A phenylalanine on one of the target's helices is the landmark of this site, an aromatic side chain amid aliphatic and acidic ones. The target is the toxin of a toxin-antitoxin system from Candidatus Jidaibacter acanthamoeba, and its partner is a 65-residue minibinder. All structures and binding effects described here are computed, and none has been measured.

Target sequence: MLRANIMSQSLIVLDTHILLWFLIEPSRLSEKESEFIEKSINSAQAIITDLTLWEIAMLYAKQRIKVHEPIDIFLNTICKTGIKVCEITPKIAADSVTLPDNFHGDPVDRIIVSTTRVYSASLFTYDEKIIKWAQNGHVNLCKLSN

Starting binder sequence: MLTQEEYDYAIYQVRILYFIAVQNGRPRVLQEKLLELIEELLKVIKDPRYRRYLKSYARSANGWN

A model of the two together, with the target as the first chain:
Amino acid sequence: MLRANIMSQSLIVLDTHILLWFLIEPSRLSEKESEFIEKSINSAQAIITDLTLWEIAMLYAKQRIKVHEPIDIFLNTICKTGIKVCEITPKIAADSVTLPDNFHGDPVDRIIVSTTRVYSASLFTYDEKIIKWAQNGHVNLCKLSN
Amino acid sequence: MLTQEEYDYAIYQVRILYFIAVQNGRPRVLQEKLLELIEELLKVIKDPRYRRYLKSYARSANGWN
Repeated sequence: MLRANIMSQSLIVLDTHILLWFLIEPSRLSEKESEFIEKSINSAQAIITDLTLWEIAMLYAKQRIKVHEPIDIFLNTICKTGIKVCEITPKIAADSVTLPDNFHGDPVDRIIVSTTRVYSASLFTYDEKIIKWAQNGHVNLCKLSN
Repeated sequence: MLTQEEYDYAIYQVRILYFIAVQNGRPRVLQEKLLELIEELLKVIKDPRYRRYLKSYARSANGWN
């Protein structure tokens, strides 16, 4: 088996807003971005952290997003799509508090970044603080805008 | 004419049904429901971008063997 070729199509971590835009506000993504996310889900390469589910619930409670079904049904629906929900592990938690070069993200951003790092995945995000920090190679980003 | 929210909800419904079907082995009953939903939506969805999404899902589902 040619693992190197398979690993070049490695795991894709979706940050919370990318997932939400794909599902409920698709006009915020380009067609190319939507196709990329769709293919990553179909290939079992798309990951979110379990904290993303909690962050979505908090955004819903704060009326920052609107969904057409009860929040528990919406969250369970996400889990039925083939998107992998990764739980926080000791390795991820430890990495999240030792991020290099003064990472300034909130706790959820730290977990998302560290999940990406531990799984040797690529992160799909528009968060400019994460993107700038990643320029030094600290986390791999999805390269769709090329 | 449909609002942006109604367009977004139409795509959400199709995507969810599509991904659930794929995750469950592409059963014929879900394939048929998905294709029927897409056909009904194409009667009312005018936006070319959303029509391209719908047609892409239909092509994929029609290719399931």

That phenylalanine, target Phe22, meets the binder's first helix, while the third helix lies against target Glu31, Ser34 and Glu38. Mutations always refer to the binder. Each mutant is made from and compared with the working design, the best so far, which is initially the starting sequence.

## Mutant 1

With p.Asp8Leu + p.Phe19His + p.Tyr53Glu, the binder is predicted to bind much less tightly. No reliable pose emerges. Binder Phe19 normally rests against target Phe22, Glu38, Ile41 and Thr81, a largely nonpolar patch that may suit histidine poorly. Glutamate at 53 would also bring a negative charge near target Glu31.

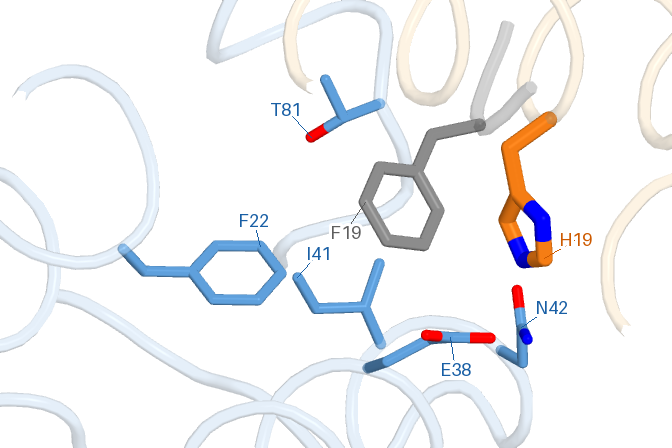
Close-up of p.Phe19His by target Phe22, Glu38, Ile41 and Thr81, with the old side chain gray, the new one orange and the target blue. Each close-up shows one of several predicted models, with close polar atoms joined by dashes; some don't hold up in repeat predictions, and the text doesn't count them.

## Mutant 2

The expected effect on affinity of p.Arg28Lys + p.Leu41Phe + p.Ser60Asp is beneficial. None of these positions, in the second and third helices, touches the target steadily before or after, so contacts do not explain the gain. All three mutations enter the working design.

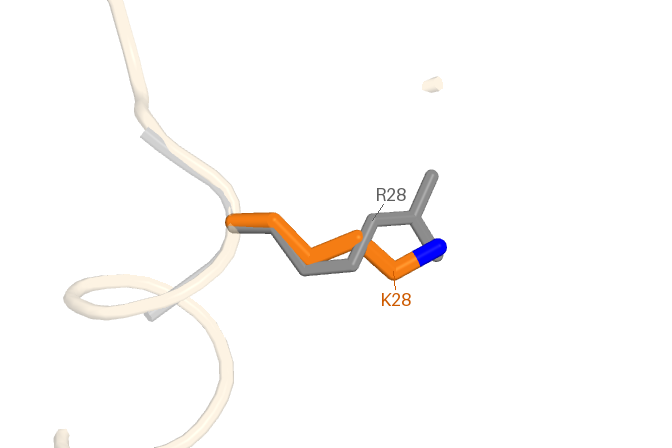
Close-up of p.Arg28Lys, with no target residue near enough to draw.

## Mutant 3

For p.Glu5Arg + p.Tyr12Gln + p.Tyr57Ile, predicted affinity falls sharply. Arginine at 5 gives up the salt bridge to target Lys66 and the hydrogen bond to His68, plausibly through charge repulsion. Glutamine at 12 keeps target Leu23 and adds Ile24, but loses the tyrosine's contacts with Glu69 and Phe74. Isoleucine at 57 no longer reaches target Glu38.

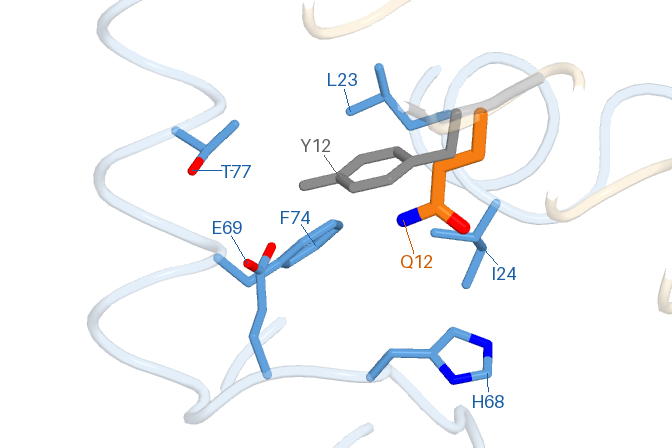
Close-up of p.Tyr12Gln by target Leu23, Ile24, Glu69 and Phe74.

## Mutant 4

The binder carrying p.Arg15Ala + p.Phe19Tyr + p.Arg52Gln is predicted to bind far more weakly than the working design. Its placement is uncertain, so explanations rest on the old contacts. Alanine cannot replace the hydrogen bond from binder Arg15 to the backbone of target Phe22, and glutamine cannot form the salt bridge from position 52 to target Glu31.

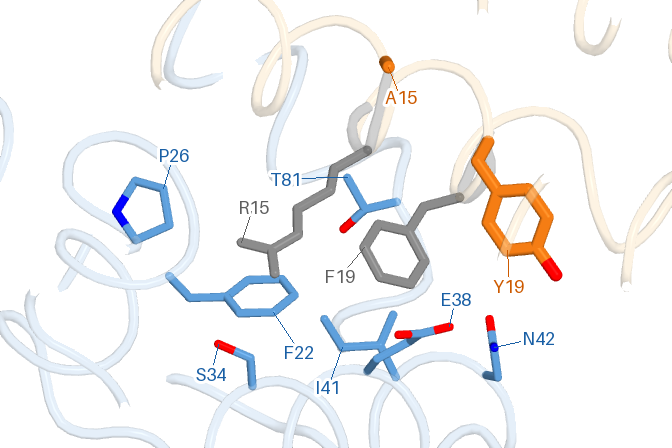
Close-up of p.Phe19Tyr and p.Arg15Ala by target Phe22, Glu38 and Ile41.

## Mutant 5

With p.Tyr12Phe + p.Arg15His + p.Val22Ser, modelled binding is much looser. No dependable complex is obtained. Phenylalanine lacks the hydroxyl that binder Tyr12 offers target Glu69, and histidine may be too short to reach the backbone of target Phe22. Binder Val22 only grazed target Asn42.

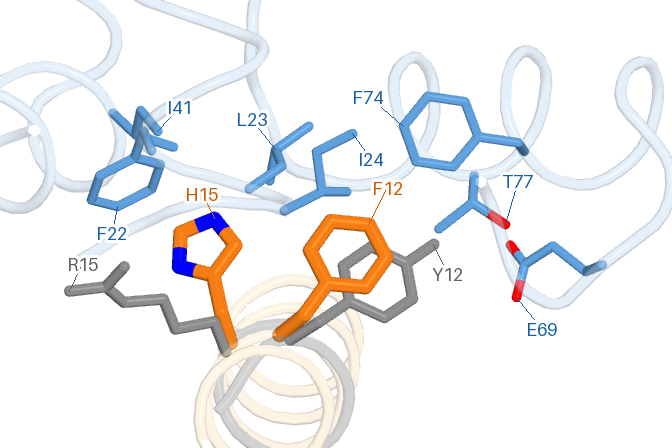
Close-up of p.Tyr12Phe and p.Arg15His by target Phe22, Leu23, Glu69 and Phe74.

## Mutant 6

The computed effect of p.Asp8Asn + p.Tyr50Arg + p.Tyr57Phe on affinity is strongly detrimental. Asparagine at 8 still lies against target Pro26, but arginine at 50 loses that proline, a natural partner for an aromatic ring. Phenylalanine at 57 hardly meets target Glu38. New bonds to this glutamate from binder Arg15 and Tyr53 apparently do not compensate.

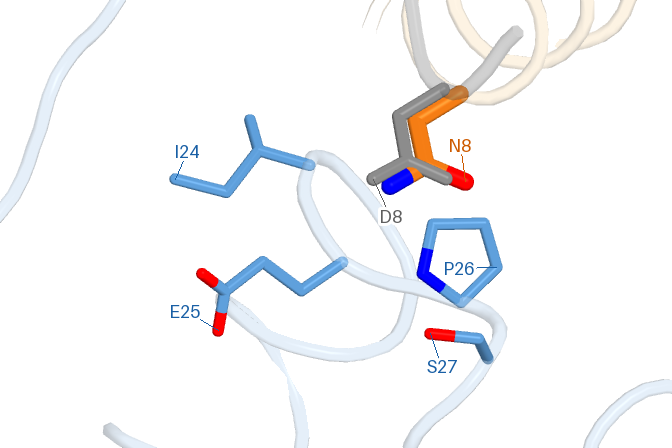
Close-up of p.Asp8Asn by target Glu25, Pro26 and Ser27.

## Mutant 7

For p.Asp8Tyr + p.Arg15Ala + p.Tyr50Asp, expected affinity drops steeply. The binder finds no convincing position. Both residues 8 and 50 previously touched target Pro26, and one becomes bulky while the other becomes small and charged. The arginine that bonded to target Phe22 is again removed.

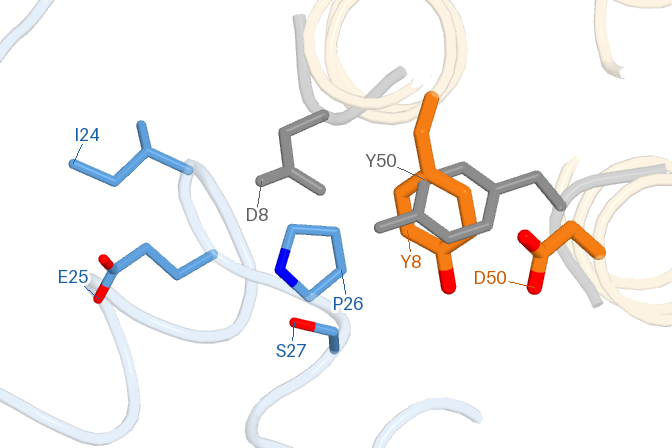
Close-up of p.Asp8Tyr and p.Tyr50Asp by target Glu25, Pro26 and Ser27.

## Mutant 8

The combination p.Glu5Met + p.Ile11Arg + p.Ile20Leu is predicted to bind far more weakly. Positions 11 and 20 retain their respective target partners, Pro26 and Lys80, whereas methionine at 5 loses Lys66 and His68. Since arginine there also gave up the polar bonds, this loop may need a carboxylate. Binder Arg49 and Tyr50 lose contacts too.

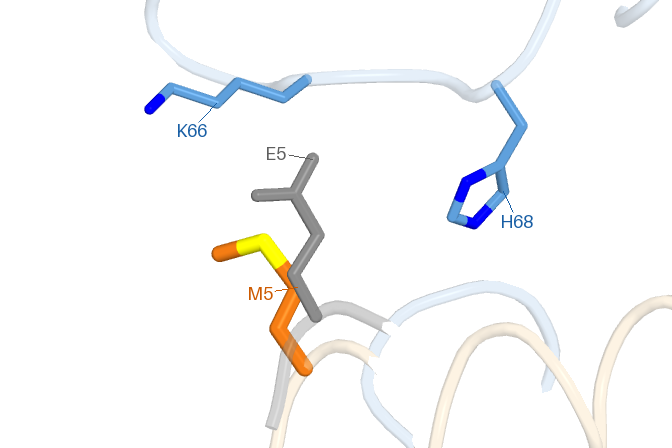
Close-up of p.Glu5Met by target Lys66 and His68.

## Mutant 9

With p.Tyr12Met + p.Ile16Glu + p.Tyr53Phe, the binder is expected to hold the target much less tightly. The pose is unresolved. The hydroxyls that bonded to target Glu69 and Ser34 both disappear, and a charge replaces the isoleucine that rested on target Thr77. Any of these could contribute.

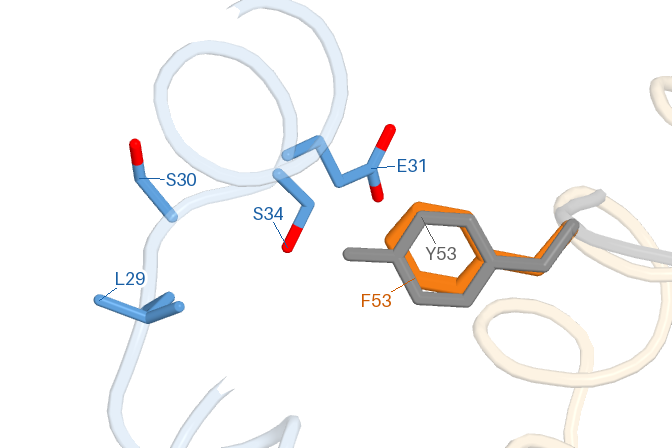
Close-up of p.Tyr53Phe by target Glu31 and Ser34.

## Mutant 10

The predicted effect of p.Tyr9Arg + p.Ile11Thr + p.Phe19Tyr on affinity is highly unfavorable. No trustworthy arrangement results. The mutations remove a ring from target His68, reduce the nonpolar surface against Pro26, and add a hydroxyl near Phe22 and Ile41. That hydroxyl, shared with mutant 4, may be hard to accommodate, though it is never tested alone.

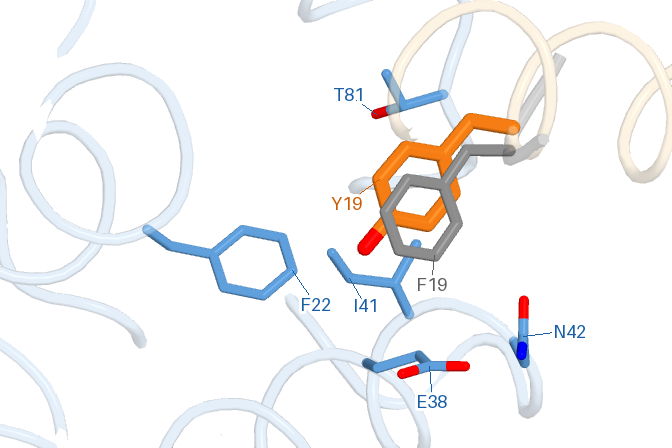
Close-up of p.Phe19Tyr by target Phe22, Glu38, Ile41 and Thr81.

## Mutant 11

For p.Asp8Asn + p.Tyr12Gln + p.Arg49Ala, modelled affinity falls a long way. Asparagine at 8 gains hydrogen bonds to target Ser27, but glutamine at 12 again exchanges target Glu69 and Phe74 for Ile24. Alanine at 49 loses target Glu31 and the backbone bond to Leu29. The new bonds seem not to repay these losses.

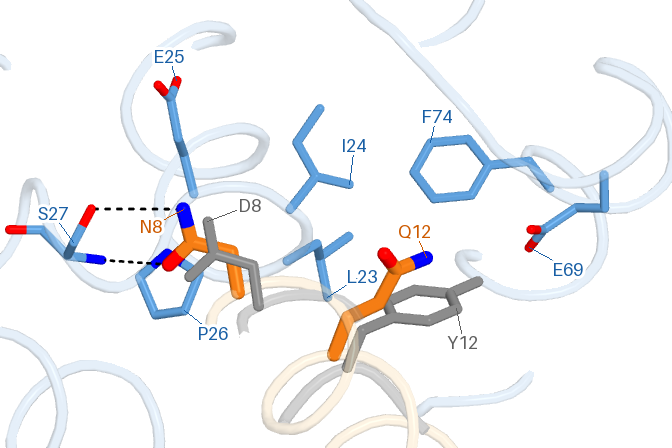
Close-up of p.Tyr12Gln and p.Asp8Asn by target Leu23, Ser27, Glu69 and Phe74.

## Mutant 12

The binder carrying p.Tyr7Arg + p.Val29Thr + p.Phe41Tyr is predicted to bind more strongly than the working design. These first- and second-helix positions make no persistent target contact in either form. All become more polar, which might suit the binder's own surface, but the interface offers no explanation. This mutant becomes the working design.

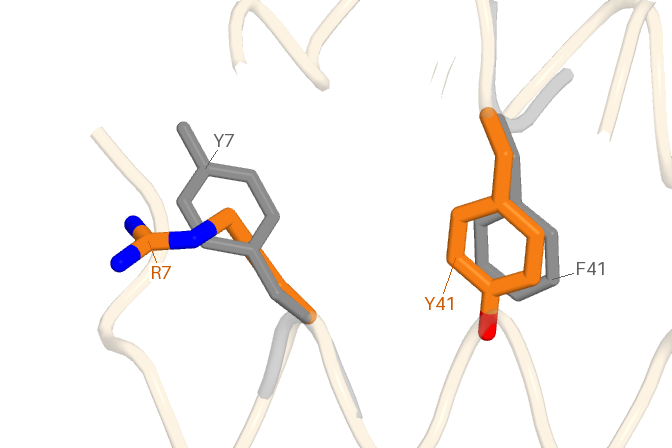
Close-up of p.Tyr7Arg and p.Phe41Tyr, with no target residue near enough to draw.

## Mutant 13

With p.Phe19Leu + p.Lys28Arg + p.Thr29Ser, the binder is predicted to bind about as tightly. Leucine keeps target Phe22, Ile41 and Thr81 and gives up Glu38, while positions 28 and 29 remain off the interface. Nonpolar character may therefore matter more at 19 than aromaticity. The mutations are not retained.

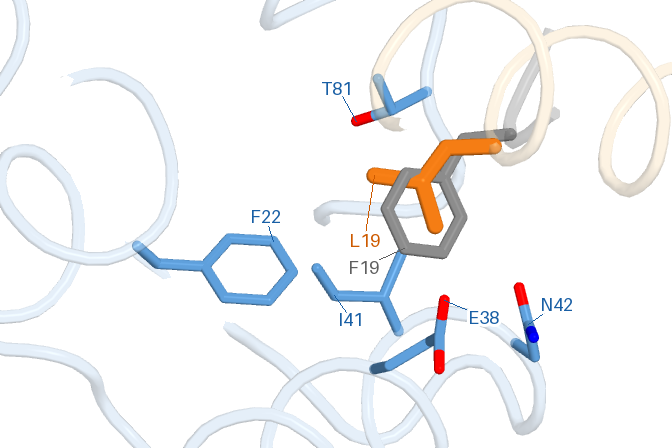
Close-up of p.Phe19Leu by target Phe22, Glu38, Ile41 and Thr81.

## Mutant 14

The expected effect of p.Tyr12Arg + p.Tyr50Val + p.Tyr53Asn on affinity is detrimental. Arginine at 12 bonds to the backbone of target Leu23 and touches Ile24, but leaves Glu69 and Phe74. Valine at 50 loses target Pro26, and asparagine at 53 trades target Glu31 and Ser34 for a hydrogen bond to Glu38. The new bonds apparently fall short of replacing three rings.

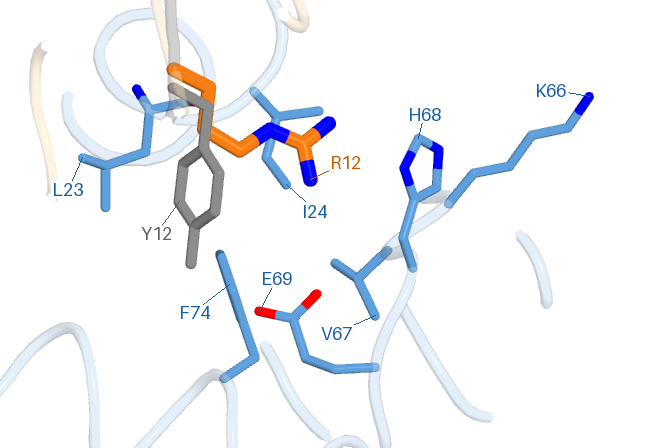
Close-up of p.Tyr12Arg by target Leu23, Ile24, Glu69 and Phe74.

## Mutant 15

For p.Phe19Asn + p.Arg49His + p.Tyr57Lys, computed affinity declines steeply. No credible pose is found. Asparagine, unlike leucine, would put a polar group against target Phe22 and Ile41. Histidine at 49 probably cannot reproduce the arginine's bonds to the backbone of target Ser27 and Leu29.

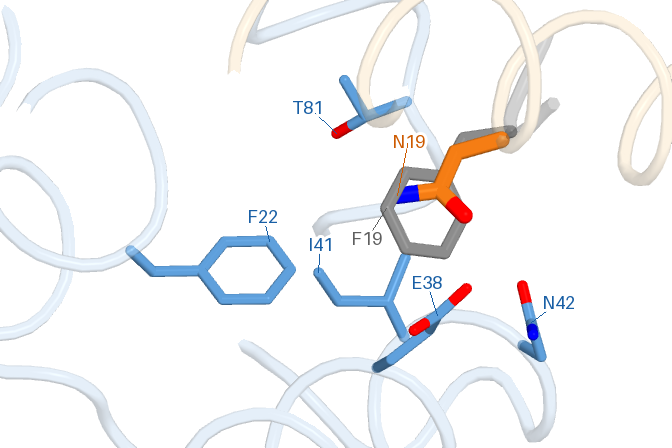
Close-up of p.Phe19Asn by target Phe22, Glu38, Ile41 and Thr81.

## Mutant 16

The combination p.Tyr12His + p.Arg15Glu + p.Tyr53Phe is expected to bind far more weakly. The model cannot place it with confidence. Glutamate at 15 cannot donate a hydrogen bond to the backbone of target Phe22, and the tyrosine hydroxyls facing target Glu69 and Ser34 are gone as well.

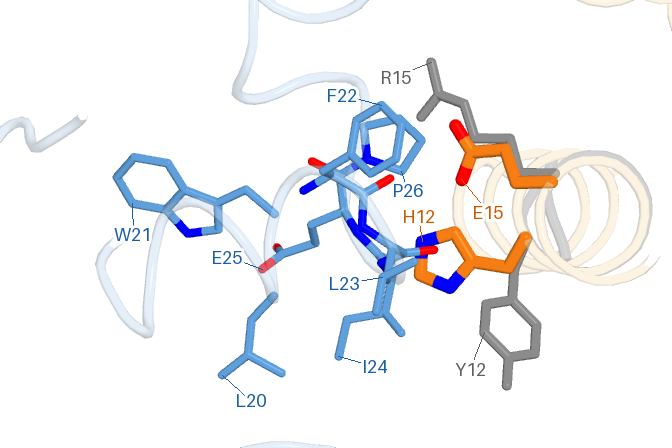
Close-up of p.Tyr12His and p.Arg15Glu by target Phe22, Leu23 and Ile24.

## Mutant 17

With p.Ile20Tyr + p.Arg49Asn + p.Arg52Tyr, predicted binding is much less tight. Position 20 loses target Lys80, and neither replacement for the arginines engages the target steadily. Binder Tyr50 and Tyr53 also shed contacts, suggesting that the two positive charges help hold the third helix against target Glu31.

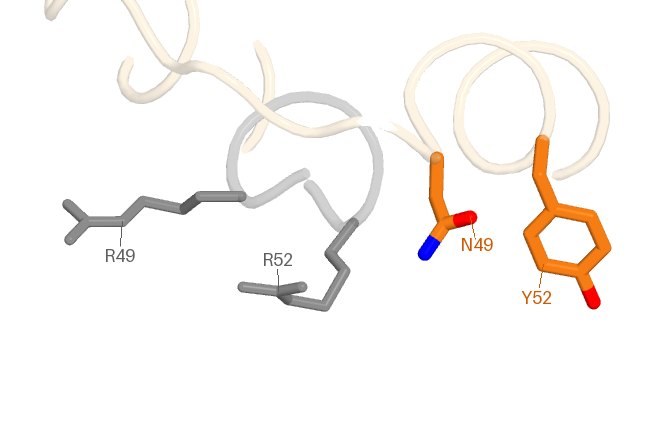
Close-up of p.Arg49Asn and p.Arg52Tyr, with no target residue near enough to draw.

## Mutant 18

The modelled effect of p.Arg49Lys + p.Tyr53Phe + p.Tyr57Arg on affinity is strongly detrimental. Lysine at 49 keeps target Leu29 and Glu31 but loses the backbone bond to Ser27, and phenylalanine at 53 leaves target Glu31 and Ser34. Arginine at 57 gains a salt bridge to target Glu38, yet charge pairing seems insufficient here.

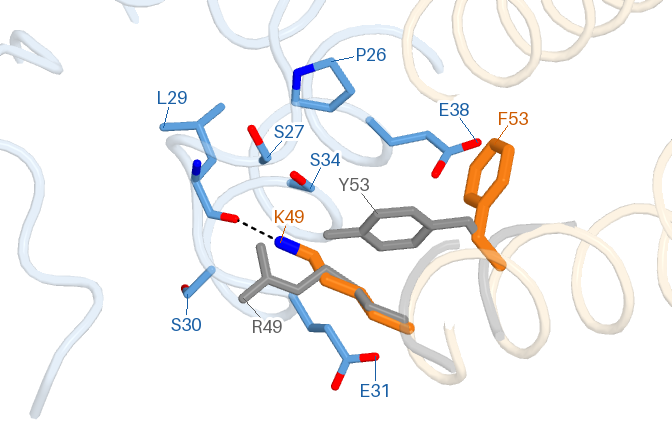
Close-up of p.Arg49Lys and p.Tyr53Phe by target Ser27, Leu29, Glu31 and Ser34.

## The resulting design and its site

The best design overall is mutant 12, which has a confidently modelled interface and is predicted to bind better than the start. Its net changes are p.Tyr7Arg + p.Arg28Lys + p.Val29Thr + p.Leu41Tyr + p.Ser60Asp, all outside the interface.

Final binder sequence: MLTQEERDYAIYQVRILYFIAVQNGRPKTLQEKLLELIEEYLKVIKDPRYRRYLKSYARDANGWN

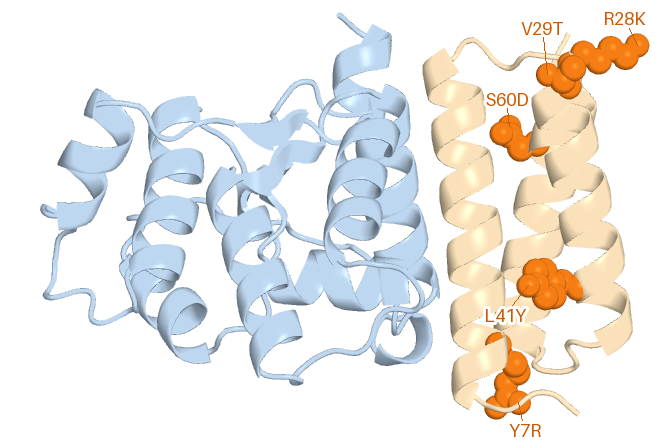
The final complex, with the target pale blue, the binder pale orange and side chains that differ from the start as orange spheres.

Because mutations always came in threes, individual preferences remain inferences. On the first helix, the predictions favor glutamate at 5 for target Lys66 and His68, tyrosine at 12 for target Leu23, Glu69 and Phe74, and arginine at 15 for the backbone of target Phe22. Position 19 suits a nonpolar side chain, phenylalanine or possibly leucine, against target Phe22, Ile41 and Thr81.

On the third helix, they favor arginines at 49 and 52 near target Glu31, and tyrosines at 50, 53 and 57 for target Pro26, Ser34 and Glu38 respectively. They disfavor polar groups at 19, losing the hydroxyls at 12 and 53, and trading broad aromatic contacts for isolated polar bonds. The predicted gains come from keeping this interface intact and varying the residues outside it.